# Side-chain changes at an antibody interface with a DUF5611 protein

The target is a DUF5611 domain-containing protein from Thermoplasmatales.

Target sequence: MVRDYPVKRNFKTDLETLLSKCRTYDPEANARDGHIFMSVPGLKRIEIYAEGKKIFVTTETDTGYREPEKTVKIYNALIEDLTGYSAKERKKMLTK

Starting antibody Fv, with heavy (HC) and light (LC) chains each numbered sequentially: VH: QVQLVQSGAEVKKPGSSVKVSCKASGYTFDIEIINWVRQAPGQGLEWMGRVDGFNRQTDYAEKFKKRVTITADKSTSTAYMELSSLRSEDTAVYYCARNLAFSYSLDYWGQGTLVTVSS VL: EIVLTQSPDFQSVTPKEKVTITCSANSAVESVYWYQQKPDQSPKLWVHGNTELESGVPSRFSGSGSGTDFTLTINSLEAEDAATYYCHHSDESSQTFGGGTKVEIK

This is the structural model for those sequences.
């Protein structure tokens, strides 16, 4: 799955800032060639990079994971921390 | 609570097209995917394709790729499936079903839309 | 392309007896999903992630398997379990259903 998300004006998108936030979800999160690689329960792999005021997120699903609703909650929290927009705010932006 | 509500039954002539709607409520649109599955009378389930509600990317089963178009309208939380060049073999109940981006299981299904193709 | 073969196509089973439904993939898959469908109704997600019963599914149901071979079991068949059961595989590139197994009460 590939998604892109706008970042709030006052949020920094440099690699070091993004990686620091990612490490609160996955202490083993690492960066390579300007891209961040991490995992959370239910997602084997998450790849993140920034371009301008957007982040681009690619995910690989763990299809055997038992609690996908928890995965959604963790993912939404991660995207909010990186971008400054909640899932509800992002939904409103899509409907404009 | 998630709900999928489909448009009503249709009777079509061979060679025409049908467009079935699926309105979703009670969920976050940016991580959910709408699938279309049909079932001919007395037959099994047949996956036709899907649309990502966020970016409108589609995937189609090879069997239907040339005749099916699946779309999504973010402003109304509605997905559409259009099947063209209808034949009698296309008589079936057409279901929409969602999956979360991180699950692939079809956890909520629409009530189904009967499409009858006859002369 | 992944192909799922269900067996048997049909079972007529005495109440309280065990039902076994198999789903075989033509190559290894990480997991399958199971659906229950009663006549004139939409399918319902029954088991996800091979073994996880959906909310409200009775504990007499169990899912198992890995690789190419998956099983849905009803330990003691009840009248309300008469239905058609489908296995399903889905990933980023493929989506397919098994042919279904119809279970009737004898």
């Amino acid at each position: 799955m590939v998604r892109d998300y706008p970042v709030k004006r006052n949020f920094k998108t440099d690699l070091e800032t993004l990686l620091s936030k990612c490490r609160t979800y996955d202490p083993e999160a690492n960066a390579r060639d300007g891209h961040i690689f991490m995992s959370v329960p239910g997602l084997k792999r998450i790849e993140i990079y920034a371009e301008g005021k957007k982040i681009f997120v690619t995910t690989e699903t763990d299809t055997g994971y038992r609690e996908p609703e928890k995965t959604v909650k963790i993912y939404n929290a991660l995207i909010e921390d990186l971008t400054g927009y909640s899932a509800k705010e992002r939904k409103k932006m899509l409907t404009k | 609570q998630v709900q999928l509500v489909q448009s009503g039954a249709e009777v079509k002539k061979p060679g025409s097209s049908v467009k079935v709607s699926c309105k979703a409520s009670g969920y976050t649109f940016d991580i959910e995917i709408i699938n279309w599955v049909r079932q001919a009378p007395g037959q099994g389930l047949e996956w036709m394709g899907r649309v990502d509600g966020f970016n409108r990317q589609t995937d189609y089963a090879e069997k239907f790729k040339k005749r099916v178009t699946i779309t999504a309208d973010k402003s109304t939380s509605t997905a559409y499936m259009e099947l063209s060049s209808l034949r009698s073999e296309d008589t079936a109940v057409y279901y929409c079903a969602r999956n979360l981006a991180f699950s692939y299981s079809l956890d909520y299904w629409g009530q189904g839309t009967l499409v009858t193709v006859s002369s | 392309e992944i192909v799922l073969t269900q067996s048997p196509d049909f079972q007529s089973v005495t109440p309280k007896e065990k039902v076994t439904i198999t789903c075989s993939a033509n190559s290894a898959v990480e997991s399958v999903y199971w659906y229950q469908q009663k006549p004139d109704q939409s399918p319902k997600l029954w088991v996800h992630g091979n073994t996880e019963l959906e909310s409200g599914v009775p504990s007499r149901f169990s899912g198992s398997g890995s690789g190419t071979d998956f099983t849905l079991t009803i330990n003691s068949l009840e009248a309300e379990d008469a239905a058609t059961y489908y296995c399903h595989h889905s990933d980023e590139s493929s989506q397919t259903f098994g042919g279904g197994t119809k279970v009737e009460i004898k």

All structures and binding changes described here are computational predictions, and none is confirmed by measurement.

## CDR-H3 and the surrounding loops

In the first step, the binder bearing HC F102→L + LC S31→R is predicted to hold the target far less well than the parent sequence. HC F102, in CDR-H3, originally lies against target M1, L43, T59, T71, V72 and Y75, while LC S31, in CDR-L1, hydrogen-bonds to target T63. The variant has no reliable bound model. Leucine may underfill the largely hydrophobic site, or arginine may crowd T63. The parent sequence stays.

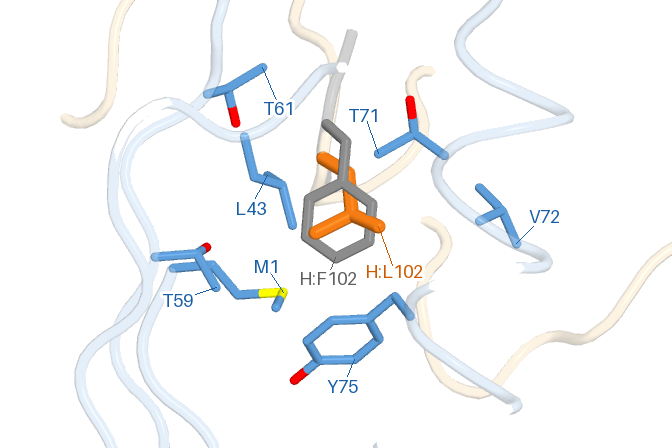
HC F102→L near target L43, T71, V72 and Y75, with the old side chain gray, the new one orange and target residues blue. These views use one predicted model apiece and draw its polar contacts as dashes; the text follows the consensus of the predictions, so the two can differ.

HC F54→M + LC Y33→P is classified as strongly affinity-reducing in the prediction. HC F54, in CDR-H2, rests on target R3, Y5 and L94, whereas LC Y33 only grazes target T63. No convincing complex emerges, and both changes are dropped. Methionine gives up a flat aromatic face, but proline could equally distort the backbone supporting CDR-L1.

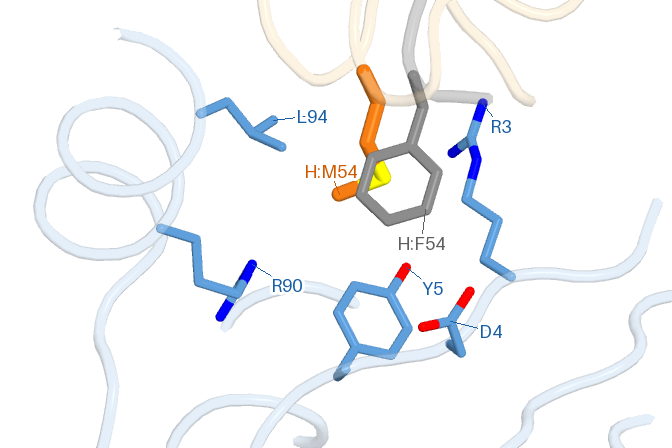
HC F54→M beside target R3, Y5 and L94.

Introducing LC S31→A + LC S94→T brings essentially no shift in predicted binding. Alanine cannot make the serine's hydrogen bonds to target T63, and LC H48 also loses its bond to the target R66 backbone. LC position 94, in CDR-L3, has no persistent contact in either form. These hydrogen bonds therefore appear dispensable, although the changes are not retained.

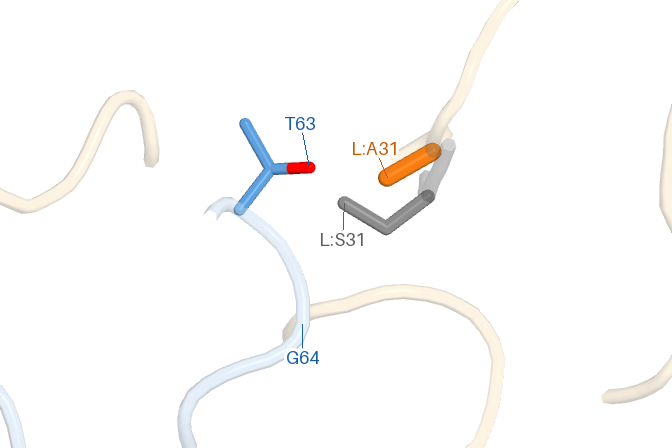
LC S31→A beside target T63 and G64.

Should HC F54→R + HC S103→F be made, recognition of the target is expected to continue about unaltered. The arginine keeps contact with target L94 but brings a positive charge close to target R3. In CDR-H3, phenylalanine extends the serine's contact with target P68 to G42, T61 and T71, while HC F102 exchanges some partners. Added packing may offset charge repulsion. Neither change is kept.

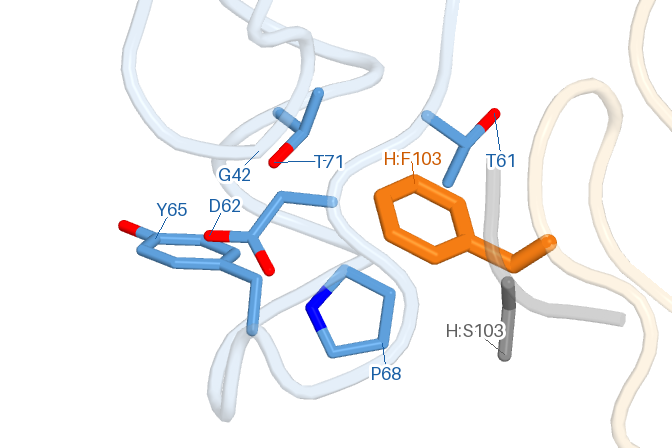
HC S103→F among target G42, T61, P68 and T71.

Benchmarked against the parent sequence, HC I31→V + HC D52→E + HC S103→T ranks far lower for predicted binding and is discarded. The original residues respectively touch target V72 from CDR-H1, form a salt bridge with target R3 from CDR-H2, and touch target P68. Each change is chemically conservative, yet the variant cannot be placed reliably on the target. The contacts do not reveal why.

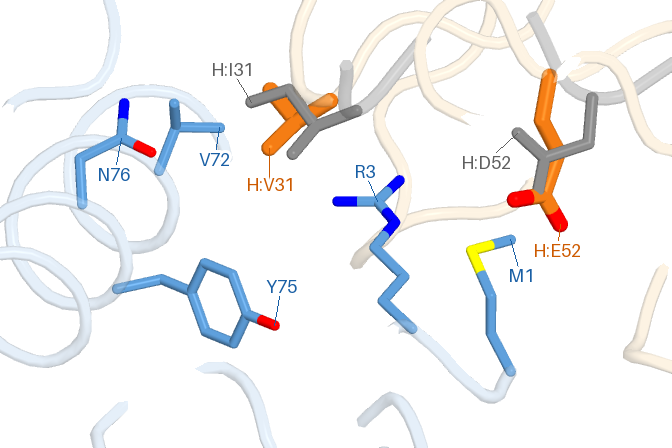
HC I31→V + HC D52→E with target R3, V72 and Y75.

The binder bearing HC I31→Y + HC N55→W + HC A101→S + HC F102→Y is also predicted to adhere far worse, and is set aside. Larger rings replace the residues that meet target V72 and the V2 backbone, and hydroxyl groups appear at HC 101, previously against target M1, and HC 102. With no dependable structure, crowding and burial of a polar group both remain possible causes.

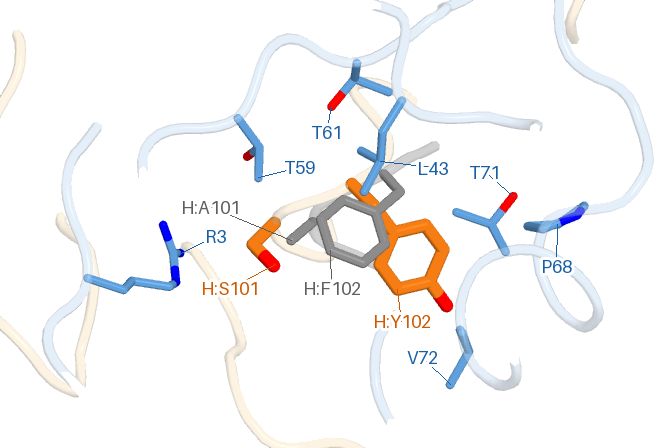
HC F102→Y + HC A101→S near target L43, T59, T71 and V72.

## CDR-H2 and its neighbours

HC N55→F + HC R56→D is classified as strongly affinity-enhancing in the prediction. HC N55 had hydrogen-bonded to the target V2 backbone; the phenylalanine instead lies against target R3 and Y75. HC R56 had no lasting partner, whereas aspartate forms a salt bridge with target K91.

The binder also shifts. HC F54 leaves target R3 and L94 for V72 and Y75, the HC G53 backbone hydrogen-bonds to target K91, and HC D52 loses its bridge to target R3. Aromatic packing on the helix and a charge complementary to K91 plausibly both contribute. This variant becomes the parent sequence.

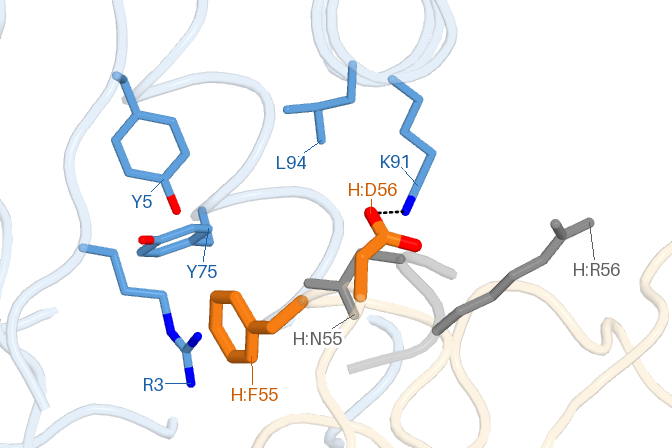
HC N55→F + HC R56→D near target R3, Y75 and K91, with the old binder laid onto the new pose.

Introducing HC G53→L + HC Q57→E + LC E30→D yields an improvement in predicted binding. HC 53 keeps its bond to target K91, which uses only its backbone. At HC 57, a hydrogen bond to target R3 becomes a salt bridge. In CDR-L1, the shorter aspartate preserves a bridge to target K44 and gives up contact with T63, while withdrawing from the acidic E60 and D62. Better charge matching is a likely explanation, though no change is isolated. All three are carried forward.

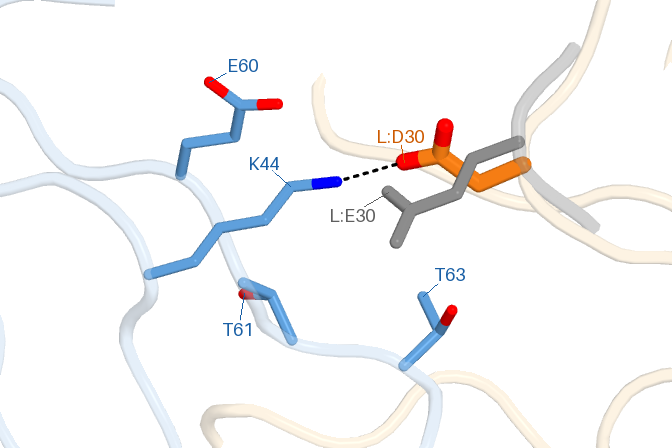
LC E30→D near target K44, E60 and T63.

Should HC I31→W + HC L53→W + HC F102→T + LC E54→H be made, recognition is expected to deteriorate sharply. Bulky tryptophans arrive where HC I31 brushes target E69 and V72 and where the HC L53 backbone meets K91. Threonine removes the ring lying on target L43, T71, V72 and Y75, and histidine removes the CDR-L2 acid paired with target R66. Any of these could explain the lack of a credible complex, and none is kept.

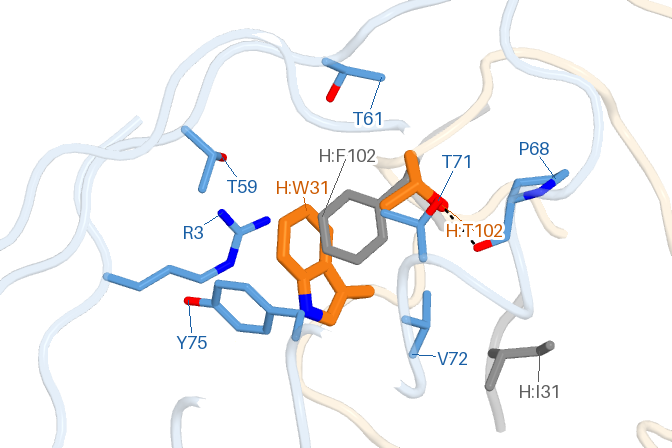
HC F102→T + HC I31→W near target T71, V72 and Y75.

## The light-chain rim and the heavy-chain loops

Compared with the parent sequence, HC S103→E + LC E52→Q ranks about equally for predicted binding. HC 103 still touches target P68. In CDR-L2, LC E52 had both packed against target R66 and formed a salt bridge with it, whereas glutamine only skims G64 and R66. That bridge appears expendable, perhaps because LC E54 also pairs with the arginine. The parent sequence is unchanged.

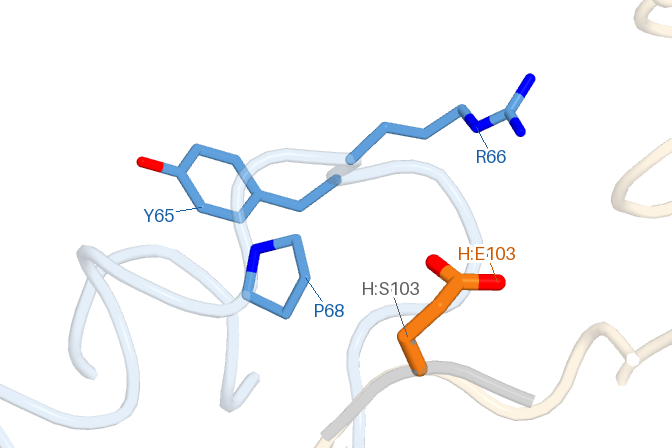
HC S103→E beside target Y65, R66 and P68.

The binder bearing HC F55→M + HC F102→Y + LC Y33→I + LC E52→T is predicted to hold the target far more weakly and is not pursued. It alters both phenylalanines named, each of which meets target Y75, along with the light-chain residues beside target T63 and R66. No trustworthy arrangement is found. Disturbed aromatic packing is a reasonable suspect, but the light-chain changes cannot be excluded.

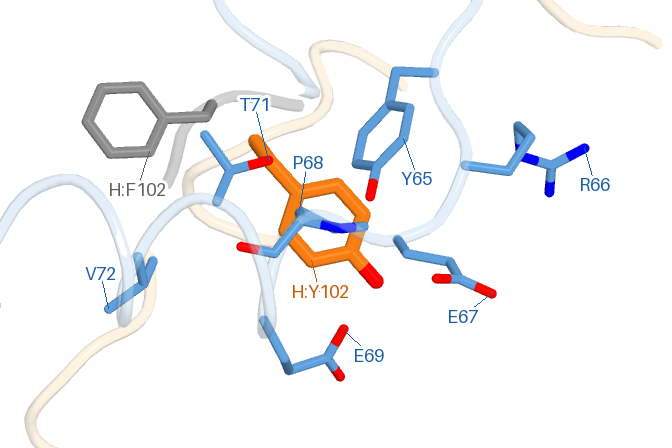
HC F102→Y near target P68, T71 and V72, with the variant laid onto the earlier design's pose.

HC L53→D + HC F54→N + LC S31→L + LC E54→W is classified as strongly affinity-reducing in the prediction, and is dropped. HC F54 now covers target V72, Y75 and N76, a surface that a small amide probably cannot cover as well. Aspartate adds a charge beside the backbone bond to target K91, and the light chain loses the groups that pair with target T63 and R66. The binding mode remains unresolved.

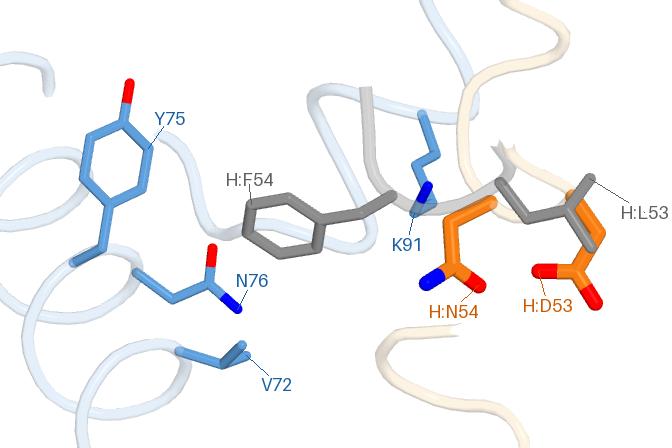
HC F54→N + HC L53→D near target V72, Y75, N76 and K91, with the variant laid onto the earlier design's pose.

Introducing HC S105→A + LC D30→E leaves predicted binding about where it was. HC 105, in CDR-H3, has no stable contact either way. The restored glutamate keeps the bridge to target K44 and regains T63, but again approaches E60 and D62. These effects may cancel, which suggests that the earlier gain accompanying LC E30→D owed more to the heavy-chain changes. LC D30 and HC S105 stay.

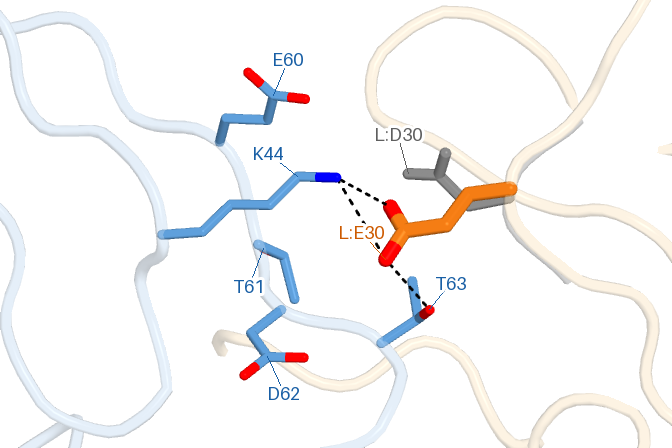
LC D30→E among target K44, E60, D62 and T63.

Should HC F54→N + HC F55→Y + HC E57→Y be made, recognition is expected to deteriorate greatly. Here a bound model is obtained, with the binder displaced. HC N54 hydrogen-bonds to target K91 and touches L94, leaving V72, Y75 and N76. HC Y55 keeps target R3 but trades Y75 for L94, and HC Y57 loses the bridge to R3. HC L53 and HC D56 both release target K91.

New salt bridges, from HC D30 to target R90 and HC D52 to target R3, apparently do not compensate. The result suggests that the placement of CDR-H2 on the helix matters more than ion pairs as such. The parent sequence stands.

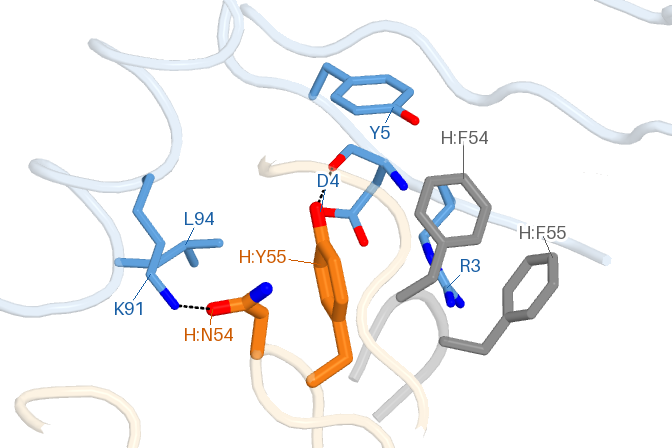
HC F54→N + HC F55→Y near target R3, K91 and L94, with the old binder laid onto the new pose.

Benchmarked against the parent sequence, HC A101→Y + LC D30→L + LC H48→E ranks far lower for predicted binding and is rejected. HC A101 lies just within reach of target P68 and V72, where tyrosine may not fit. Leucine cannot bridge to target K44, and glutamate replaces a framework ring resting on target R66. Without a secure model, these effects cannot be separated.

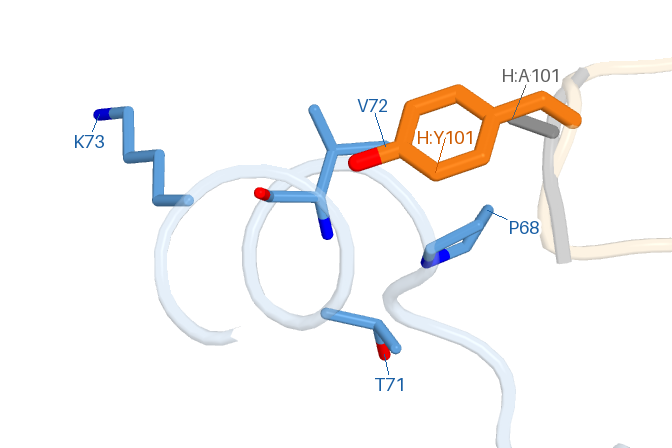
HC A101→Y near target P68, T71 and V72, with the variant laid onto the earlier design's pose.

The binder bearing HC E32→G + HC D52→N + HC T58→I + LC E52→L is predicted to hold the target better than the parent sequence. The heavy-chain positions, in CDR-H1 and CDR-H2, make no sustained contact before or after. LC L52 gives up the bridge to target R66 but packs against both R66 and G64. Leucine may suit the aliphatic part of the arginine, although indirect heavy-chain effects on loop shape or charge could matter as much. All four changes enter the parent sequence.

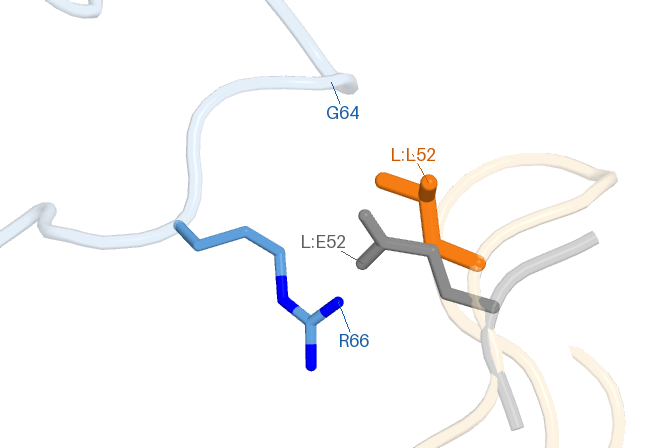
LC E52→L beside target G64 and R66.

HC L53→V + HC F102→N + LC D30→E + LC L53→H is classified as strongly affinity-reducing in the prediction. The variant has no well-defined complex and is not kept. HC L53 bonds to target K91 through its backbone, LC L53 in CDR-L2 scarcely reaches target R66, and LC D30→E, near target E60, was tolerated before. Suspicion thus falls mainly on the polar asparagine facing target L43, V72 and Y75.

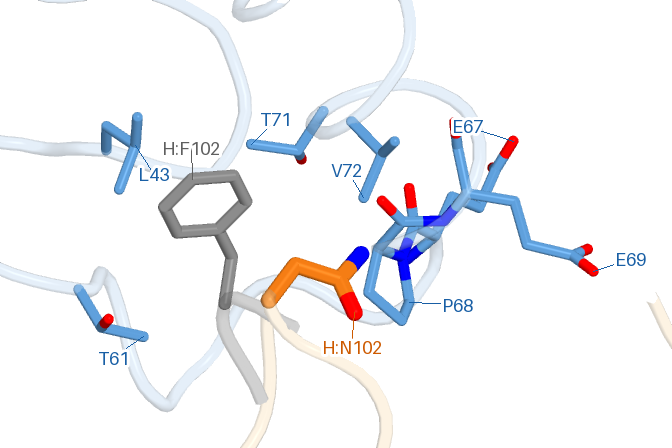
HC F102→N near target L43, T71 and V72, with the variant laid onto the earlier design's pose.

Introducing HC F55→E + HC F102→W + HC S103→G produces a steep decline in predicted binding, with no reliable bound structure. Glutamate removes the ring against target R3 and Y75, tryptophan may overfill the site by L43 and V72, and glycine may loosen CDR-H3 beside target P68. These changes are discarded.

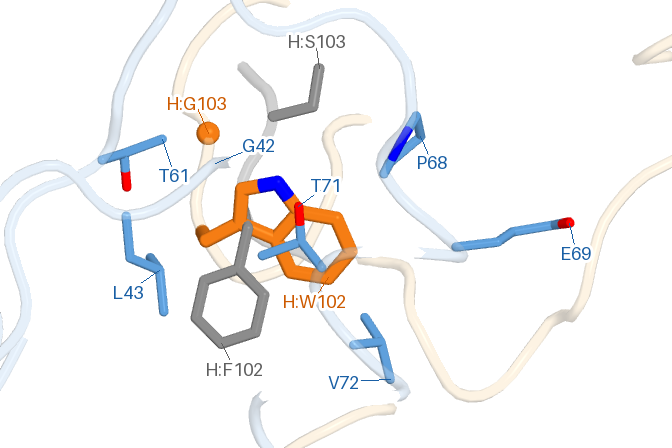
HC F102→W + HC S103→G near target L43, P68, T71 and V72.

## The resulting interface

The best design carries HC E32→G + D52→N + G53→L + N55→F + R56→D + Q57→E + T58→I and LC E30→D + E52→L. It is predicted to bind far better than the starting antibody, and its interface is modelled with confidence.

Final sequence: VH: QVQLVQSGAEVKKPGSSVKVSCKASGYTFDIGIINWVRQAPGQGLEWMGRVNLFFDEIDYAEKFKKRVTITADKSTSTAYMELSSLRSEDTAVYYCARNLAFSYSLDYWGQGTLVTVSS VL: EIVLTQSPDFQSVTPKEKVTITCSANSAVDSVYWYQQKPDQSPKLWVHGNTLLESGVPSRFSGSGSGTDFTLTINSLEAEDAATYYCHHSDESSQTFGGGTKVEIK

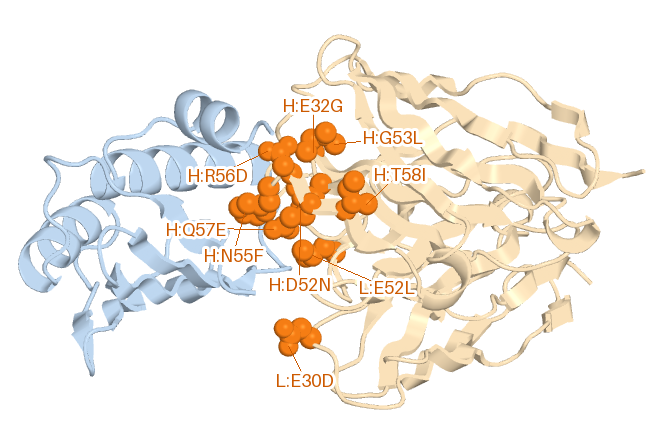
The whole final complex, with the target pale blue, the binder pale orange and side chains that differ from the start as orange spheres.

The predictions favor aromatic packing on the target helix bearing V72 and Y75, supplied by phenylalanines at HC 54, 55 and 102. Every variant replacing HC F102 fares far worse, although each includes other changes. Around this core, they favor acids at HC 56 and 57 facing target K91 and R3, and a CDR-H2 backbone positioned to hydrogen-bond with K91. At target R66, they favor leucine at LC 52, with LC H48 and the acidic LC E54 retained.

The rim appears more permissive, accepting alanine at LC 31, either acid at LC 30, and phenylalanine or glutamate at HC 103. The predictions disfavor designs that resize or add polarity to the core phenylalanines, place bulky rings at HC 31 or 101, or draw CDR-H2 away from target Y75.